# Changing an antibody Fv against a Rummeliibacillus DUF1659 protein

The target was a DUF1659 domain-containing protein from Rummeliibacillus, or possibly one domain of it.

Target sequence: MATKTFEKGTLRIKFSTGVNTQGQMIEKTKAFQNVARDAQVENLAAVGTALASLFAHEWIGTGILMQESIQQ

The binder was an antibody Fv with heavy and light variable domains.

Starting design: VH: EVQLVESGGGLVQPGGSLRLSCAASGFTSDINFIHWVRQAPGKGLEWVASIVPPAFITSYADSVKGRFTISADTSKNTAYLQMNSLRAEDTAVYYCARADLYPPSDGDYRRIIRRDYWGQGTLVTVSS VL: DIQMTQSPSSLSASVGDRVTITCRASQSSSYYLAWYQQKPGKAPKLLIYSDSTLQSGVPSRFSGSRSGTDFTLTISSLQPEDFATYYCQQNDGLSWTFGQGTKVEIK

Predicted starting complex, target first:
């Protein structure tokens, strides 16, 4: 019987630093480690807004990346 | 009334440990950053560690990684700095600083209001 | 990591002078810069955040600006109470970097 094991969570802030020579948006991401498995999405969104307030560039969005392993 | 009160400083021998506390009261923002900033006698400001209590995200200066741990107990509105393996160069006044953030109701983060609060500092002396 | 080079390290000026303090980031930064004032024996006080936004209660003679990797704090008409050390502070999210400080002395 296979199970999933939480390994790590990452909060990611995306923002735009401009446009390249082909007219495509240049995206940059700042990653913040140690997000808990059960972190509430409302808290993560609020923290994302707070962290975005530190950037001098256009905020695109806040995301999470959750890594898990499969145990057999 | 808004207050930050640091405690836990003192004299300790090299290799020893101390735990600093930063007790906060009178705050209304759900979104806040908490920092420890130190200042050695006659020197400039040096950032030590940060925590974002709602998500428990932490960051540390290279000079303290592996020796210091920042934490928070949101039920007590208190942040902590556990300092282990102390060295003479850790001698400083340690300030607790809190930045409260107030996003506008329309969600325009560019108009976020920030309010800073600093404690008066607690002296840590690491000496034989 | 971004290094902040603050200049000058000290200056003397007369009441009424326009004073300019500069911080230069070692590379282009996506983050806002803050300015702090510290008087002897006191905790630092935030003057300006988000490059140019004055903290509540800060006199309008203080202003901040950004041009590329150069950040400037200006005191338009220096007052006797402005004797202090000024620090710029850049961050990389939660990782802060302070400039080495500028001590302002009133002649």
């Amino acid at each position: 019987m296979a199970t999933k094991t939480f390994e790590k969570g990452t909060l990611r802030i995306k923002f735009s630093t401009g446009v390249n020579t082909q007219g495509q948006m240049i995206e940059k991401t700042k990653a913040f480690q140690n997000v808990a498995r059960d972190a509430q999405v409302e808290n993560l969104a609020a923290v994302g807004t707070a962290l975005a307030s530190l950037f001098a560039h256009e905020w695109i969005g806040t995301g999470i990346l959750m890594q898990e392993s499969i145990q057999q | 009334e808004v207050q930050l009160v640091e405690s836990g400083g003192g004299l300790v021998q090299p290799g020893g440990s101390l735990r600093l506390s930063c007790a906060a009261s009178g705050f209304t923002s759900d979104i806040n950053f908490i920092h420890w900033v130190r200042q050695a006698p006659g020197k400039g400001l040096e950032w030590v560690a940060s925590i974002v209590p709602p998500a428990f995200i932490t960051s540390y200066a290279d000079s303290v990684k592996g020796r210091f741990t920042i934490s928070a107990d949101t039920s007590k509105n208190t942040a902590y700095l556990q300092m282990n393996s102390l060295r003479a160069e850790d001698t400083a006044v340690y300030y607790c600083a809190r930045a409260d953030l107030y996003p506008p109701s329309d969600g325009d983060y560019r108009r976020i209001i920030r309010r800073d609060y600093w404690g008066q500092g607690t002296l840590v002396t690491v000496s034989s | 990591d971004i290094q902040m080079t603050q200049s000058p390290s000290s200056l003397s000026a007369s009441v009424g002078d326009r004073v300019t303090i500069t911080c230069r980031a070692s590379q282009s930064s996506s983050y806002y810069l803050a300015w702090y004032q510290q008087k002897p024996g006191k905790a630092p006080k935030l003057l300006i955040y988000s490059d140019s936004t004055l903290q509540s209660g800060v006199p309008s003679r203080f202003s901040g600006s950004r041009s590329g990797t150069d950040f400037t704090l200006t005191i338009s008409s220096l007052q006797p109470e402005d004797f202090a050390t000024y620090y710029c502070q850049q961050n990389d999210g939660l990782s802060w970097t302070f400039g080495q400080g500028t001590k302002v002395e009133i002649k």

Numbering runs sequentially along each chain and follows no antibody scheme. The site combined a largely nonpolar helical stretch of the target (N43 to L54), the loop after it (F55 to H57), and nearby strand and loop residues, including K30 and F32 to A36. All structures and binding effects described here came from computation, and none from experiment.

## Heavy P54→Y + heavy L101→I

Heavy P54, in CDR-H2, only grazed target N43 and V47, while heavy L101, in CDR-H3, rested on target A50. The predicted effect was roughly neutral, and the starting design stayed. The tyrosine packed against target N43 and hydrogen-bonded to it, and the isoleucine kept the A50 contact. A bond to an exposed polar group may have gained little over the water it displaced.

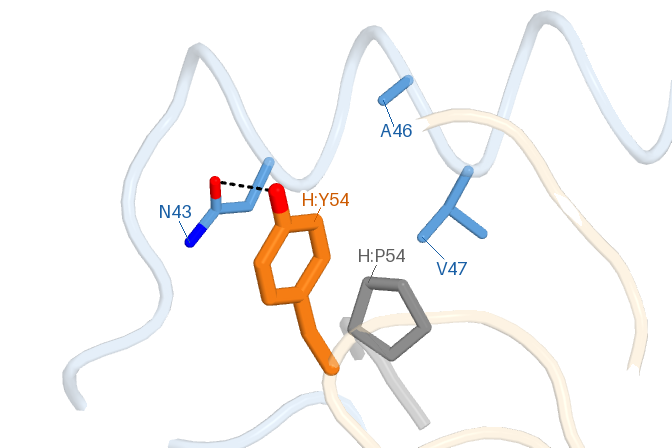
Heavy P54→Y beside target N43, A46 and V47, with the old side chain gray, the new one orange and target residues blue. Each close-up shows one of several predicted models, with close polar atoms joined by dashes; only those that persist from model to model count as bonds in the text.

## Heavy I112→L

Heavy I112, in CDR-H3, lay against target S53. With leucine there, predicted binding was about the same, and the change was dropped. The side chain met target T49 instead, and heavy Y109 stopped packing on target W59. The two similar residues apparently offered comparable ways to cover the helix.

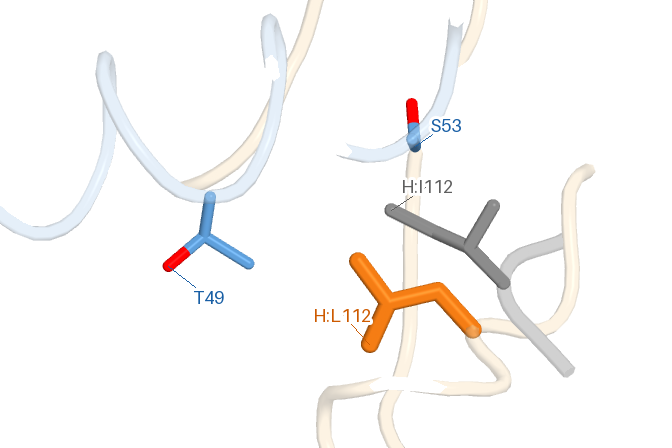
Heavy I112→L with target T49 and S53.

## Heavy A55→V

Heavy A55, in CDR-H2, made only marginal contact with target N34. The valine candidate was predicted to bind far more tightly and became the best design so far.

Valine nestled against target A39, N43, L44 and V47, and its backbone hydrogen-bonded to that of target A36. Its neighbours engaged too: heavy F56 gained a backbone hydrogen bond to target N34 and packing on A36, and heavy I57 reached target Q33. Heavy F33 and light Y31 lost their packing on target L54. The branched side chain probably filled a mostly nonpolar hollow and seated the whole loop.

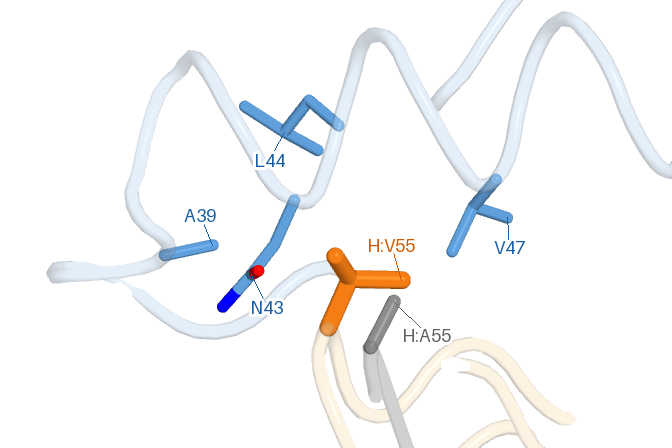
Heavy A55→V among target A39, N43, L44 and V47.

## Light D92→N

Light D92, in CDR-L3, packed against target K30 and formed a salt bridge with it. The predicted loss was large, so aspartate stayed. Asparagine hardly reached the lysine. Light L94 gained contact with target L51, but heavy F56 lost its bond to target N34 and heavy I57 its packing on Q33. Because asparagine is nearly the same size as aspartate, the missing negative charge was the likely cause.

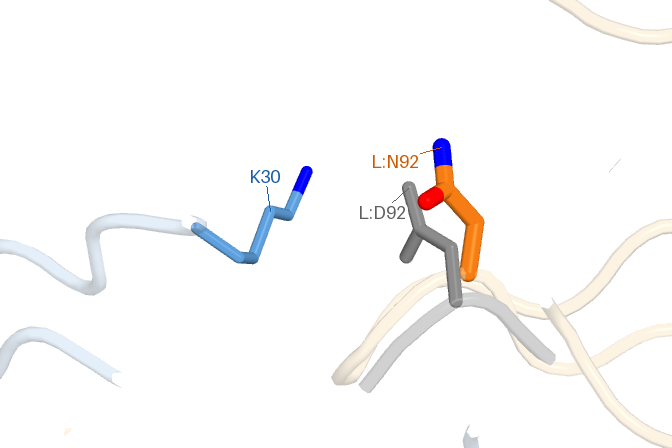
Light D92→N next to target K30.

## Heavy I57→R + heavy I112→L

Heavy I57, in CDR-H2, sat against target L11, F32, Q33 and V35, and heavy I112 touched target A50 and S53. This candidate was predicted to bind much more weakly and was discarded. The model could not place it reliably on the target, so its contacts were unknown. Heavy I112→L had been neutral on an earlier background, which cast suspicion on putting a charged arginine into a greasy patch, though that change was not tested alone.

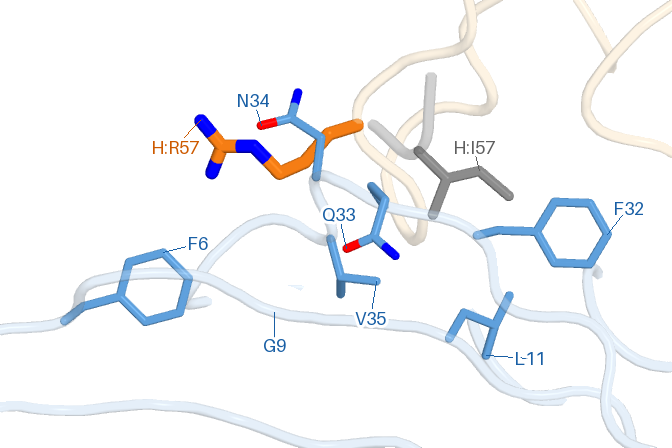
Heavy I57→R, laid onto the earlier design's pose, with target L11, F32, Q33 and V35 among the residues drawn.

## Heavy I31→R

Heavy I31, in CDR-H1, leaned on target A46. The modelled interface deteriorated with arginine, and isoleucine was retained. Arginine still touched A46, but the hydrogen bonds from heavy F56 to target N34 and from heavy T58 to target Q33 disappeared. A long, charged residue may have suited this alanine-rich face poorly, although the local contacts did not explain the losses in CDR-H2.

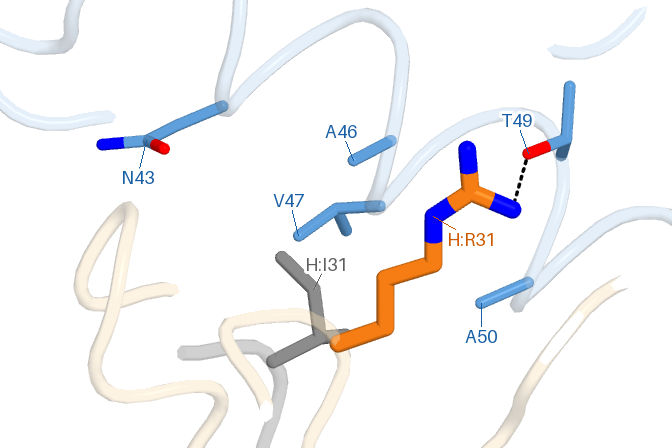
Heavy I31→R facing target N43, A46, V47, T49 and A50.

## Heavy F33→R + heavy P54→L

Heavy F33, in CDR-H1, covered target A50 and L51, and heavy P54 now rested on target N43. The pair gave a predicted loss, and neither change was kept.

Arginine merely brushed target L51 and L54, while the new leucine packed on target N43 and V47. Heavy I31 picked up target A50 and heavy T58 bonded to target N34, but hydrogen bonds from heavy F56 to target N34 and heavy Y109 to target H57 were lost. Replacing an aromatic ring with a charge over the nonpolar helix was a plausible cause, but the two changes could not be separated.

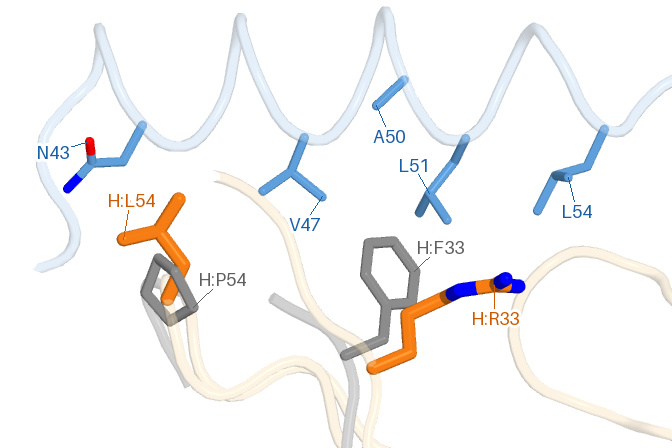
Heavy F33→R and heavy P54→L near target N43, V47, A50, L51 and L54.

## Heavy T58→G + light Y32→E

Heavy T58, in CDR-H2, shared a backbone hydrogen bond with target Q33. Light Y32, in CDR-L1, spread across target S53 to A56 and bonded to the L54 backbone. The predicted effect was negative, leaving the best design so far unchanged.

Glycine lost the bond and nearly all contact with Q33. Glutamate kept the L54 bond but packed only on that residue. The bonds from heavy F56 to target N34 and heavy Y109 to target H57 also went. A more flexible CDR-H2, the loss of the broad tyrosine ring, or both could have been responsible.

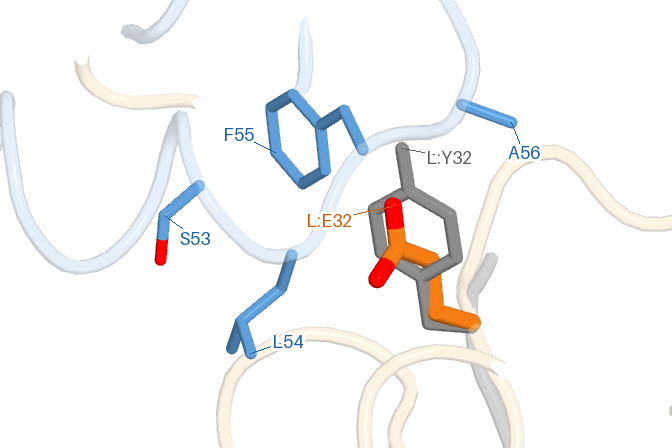
Light Y32→E beside target S53, L54, F55 and A56.

## Heavy A99→E + heavy L101→F

Both positions lay in CDR-H3, where heavy A99 had no stable target contact and heavy L101 touched target A50. The modelled interface improved, and both changes entered the best design so far.

Phenylalanine spanned target A50 and L54, while glutamate made no lasting contact with the target. Heavy Y109 lost its bond to the target H57 backbone. Wider coverage of the nonpolar helix was an appealing explanation, but the glutamate could have helped indirectly by shaping the loop, so the gain belonged to the pair.

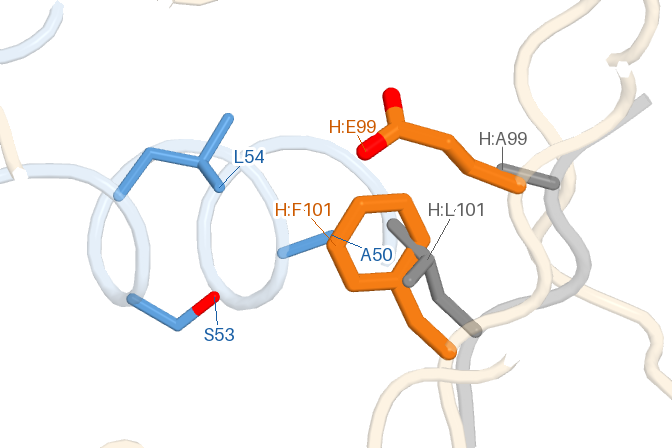
Heavy A99→E and heavy L101→F with target A50, S53 and L54.

## Heavy T58→L

Heavy T58 held target Q33 through a backbone-to-backbone hydrogen bond. Leucine brought a predicted gain and was carried forward in the best design so far. It preserved that bond and added packing against target N34. The longer side chain probably buried extra surface while leaving the backbone pairing intact.

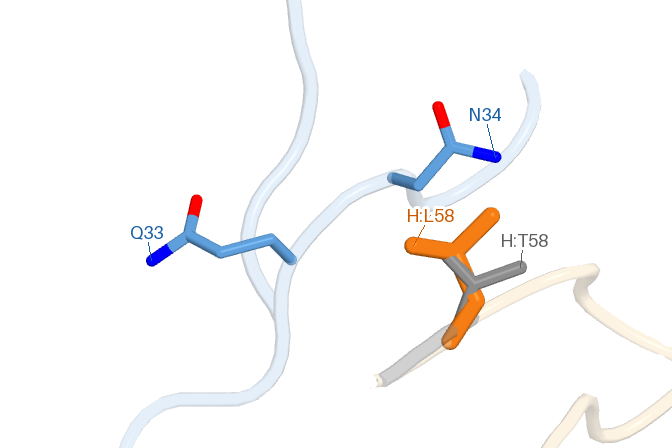
Heavy T58→L alongside target Q33 and N34.

## Heavy P54→A + light Y31→G

Heavy P54 contacted target N43, and light Y31, in CDR-L1, contacted target F55. Predicted binding hardly moved, and the pair was not adopted. Alanine still packed on N43. Glycine only skimmed target L54 and F55, but light N91 gained packing on target L54, perhaps making up for the missing ring.

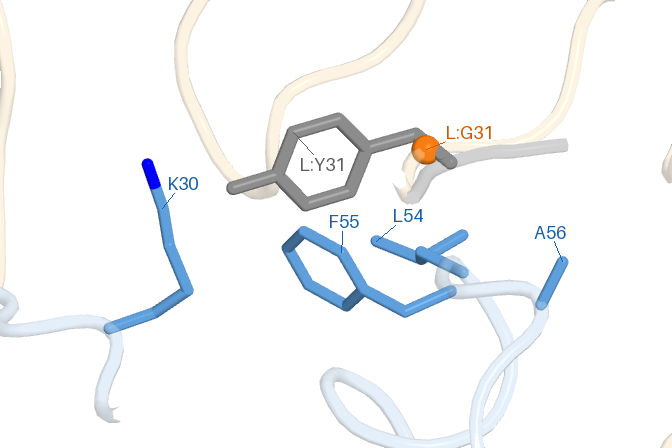
Light Y31→G near target K30, L54, F55 and A56.

## Heavy F56→G

Heavy F56, in CDR-H2, packed on target A36 and made a backbone hydrogen bond to target N34. The modelled interface was about as good with glycine, so phenylalanine remained. The packing vanished but the bond survived, suggesting that this position contributed more through its backbone than its ring.

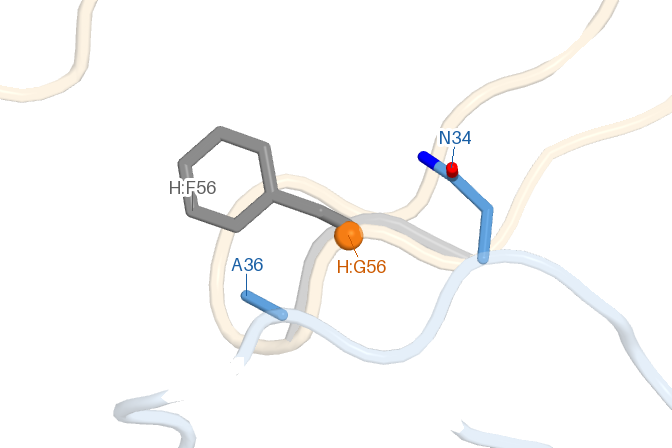
Heavy F56→G next to target N34 and A36.

## Heavy V55→A

Heavy V55 filled the space between target A39, N43, L44 and V47 and bonded to the A36 backbone. Restoring alanine was predicted to make the design bind more weakly, and valine stayed.

The A36 bond persisted, but the side-chain packing was gone. So were heavy F56's bond to target N34, heavy I57's packing on target Q33 and heavy L58's bond to Q33. This supported the idea that the valine side chain anchored the rest of CDR-H2.

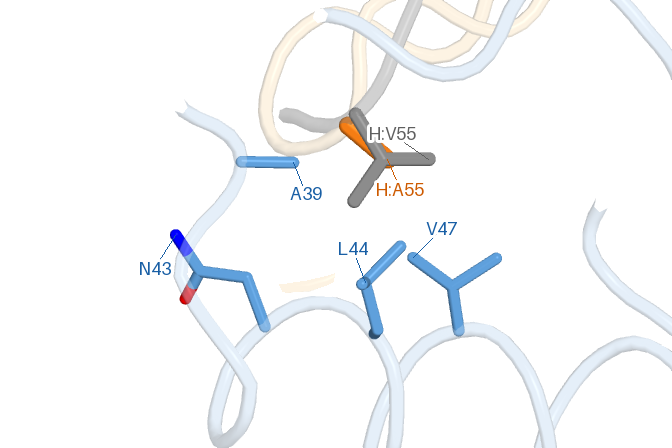
Heavy V55→A among target A39, N43, L44 and V47.

## Light Y31→G

Light Y31, which lay on target F55, was this time changed alone. The predicted effect was neutral, and the best design so far stood. Glycine again made only faint contact with target L54 and F55, and light N91 again packed on target L54. The ring therefore appeared dispensable, possibly because of that compensation.

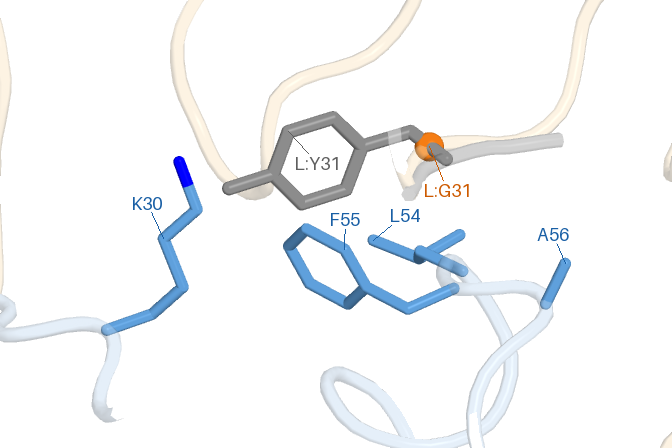
Light Y31→G with target K30, L54, F55 and A56.

## Light L33→V

Light L33, in CDR-L1, had no consistent contact with the target. There was no clear predicted gain or loss, and leucine was kept. Valine stayed clear of the target too, and the smaller nonpolar side chain presumably left the loop much as it was.

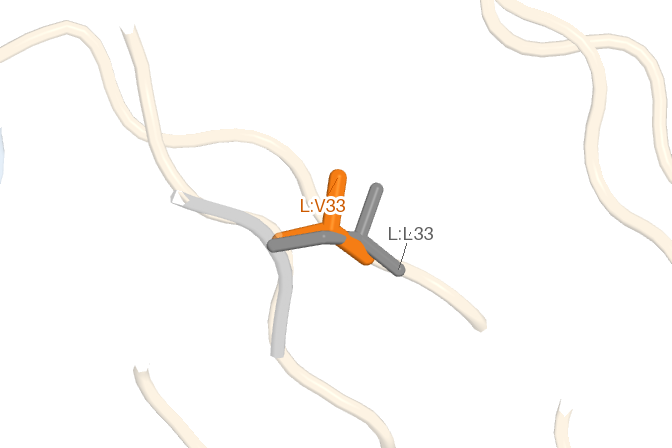
Light L33→V, with no target residue close enough to be drawn.

## Heavy N32→Y

Heavy N32, in CDR-H1, did not steadily touch the target. The candidate was predicted to bind about as tightly as the best design so far and did not replace it. Tyrosine found no stable contact either, so its added bulk probably had nothing to offer the interface.

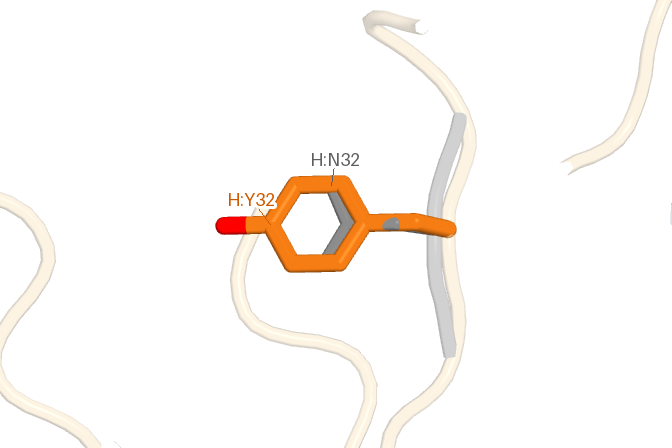
Heavy N32→Y, with no target residue near enough to appear.

## Light Y32→P + light G93→V

Light Y32 covered target S53 to A56 and bonded to the L54 backbone. Light G93, in CDR-L3, lay just within reach of target F32, L51 and L54. The modelled interface deteriorated sharply, and both changes were rejected.

Proline, which has no backbone NH to donate, lost the bond and packed only on target L54. Valine gained packing on target F32, L51, L54 and F55, yet heavy F56 lost its bond to target N34, and heavy I57 and L58 lost their hold on target Q33. Proline may have distorted CDR-L1, or valine may have wedged the partners apart.

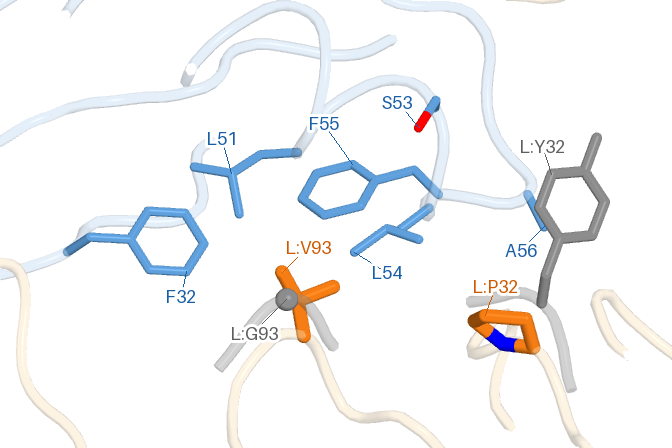
Light Y32→P and light G93→V near target F32, L51 and S53 to A56.

## The best design overall

The best design carried heavy A55→V + T58→L + A99→E + L101→F, with the light chain unchanged. It was predicted to bind far more tightly than the starting design, and its interface was modelled with confidence.

Final design: VH: EVQLVESGGGLVQPGGSLRLSCAASGFTSDINFIHWVRQAPGKGLEWVASIVPPVFILSYADSVKGRFTISADTSKNTAYLQMNSLRAEDTAVYYCAREDFYPPSDGDYRRIIRRDYWGQGTLVTVSS VL: DIQMTQSPSSLSASVGDRVTITCRASQSSSYYLAWYQQKPGKAPKLLIYSDSTLQSGVPSRFSGSRSGTDFTLTISSLQPEDFATYYCQQNDGLSWTFGQGTKVEIK

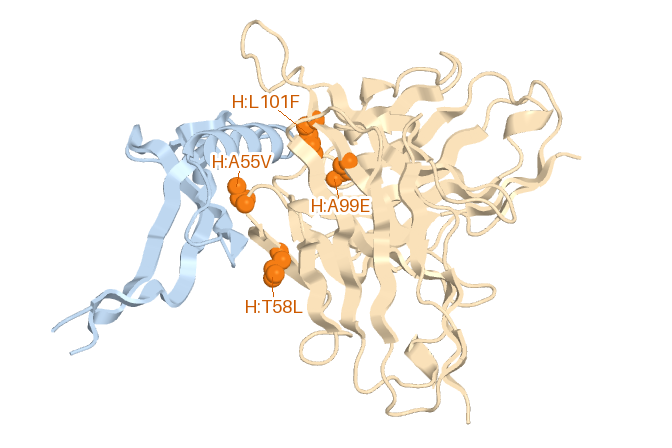
The whole final complex, with the target pale blue, the binder pale orange and the side chains that differ from the start as orange spheres.

## What this target wants from a binder

The predictions favored a well-seated CDR-H2. That meant valine over alanine at heavy 55, filling the hollow by target A39, N43, L44 and V47, and leucine over threonine at heavy 58. Backbone bonds to target Q33, N34 and A36 accompanied them, and nonpolar heavy I57 lay against target L11, F32 and V35.

Along the target helix, the predictions favored nonpolar cover from heavy I31, F33 and F101, the last tested only together with heavy E99. In the light chain, they favored a negative charge at 92 for target K30, and the retention of Y32 over target S53 to A56, although Y32 was only ever changed in pairs.

Heavy 32, 54, 56 and 112 and light 31 and 33 tolerated at least one substitution without predicted benefit. The things to avoid were shrinking heavy V55, neutralizing light D92 and placing arginine against the nonpolar surfaces, where every candidate carrying it at heavy 31, 33 or 57 showed a predicted loss.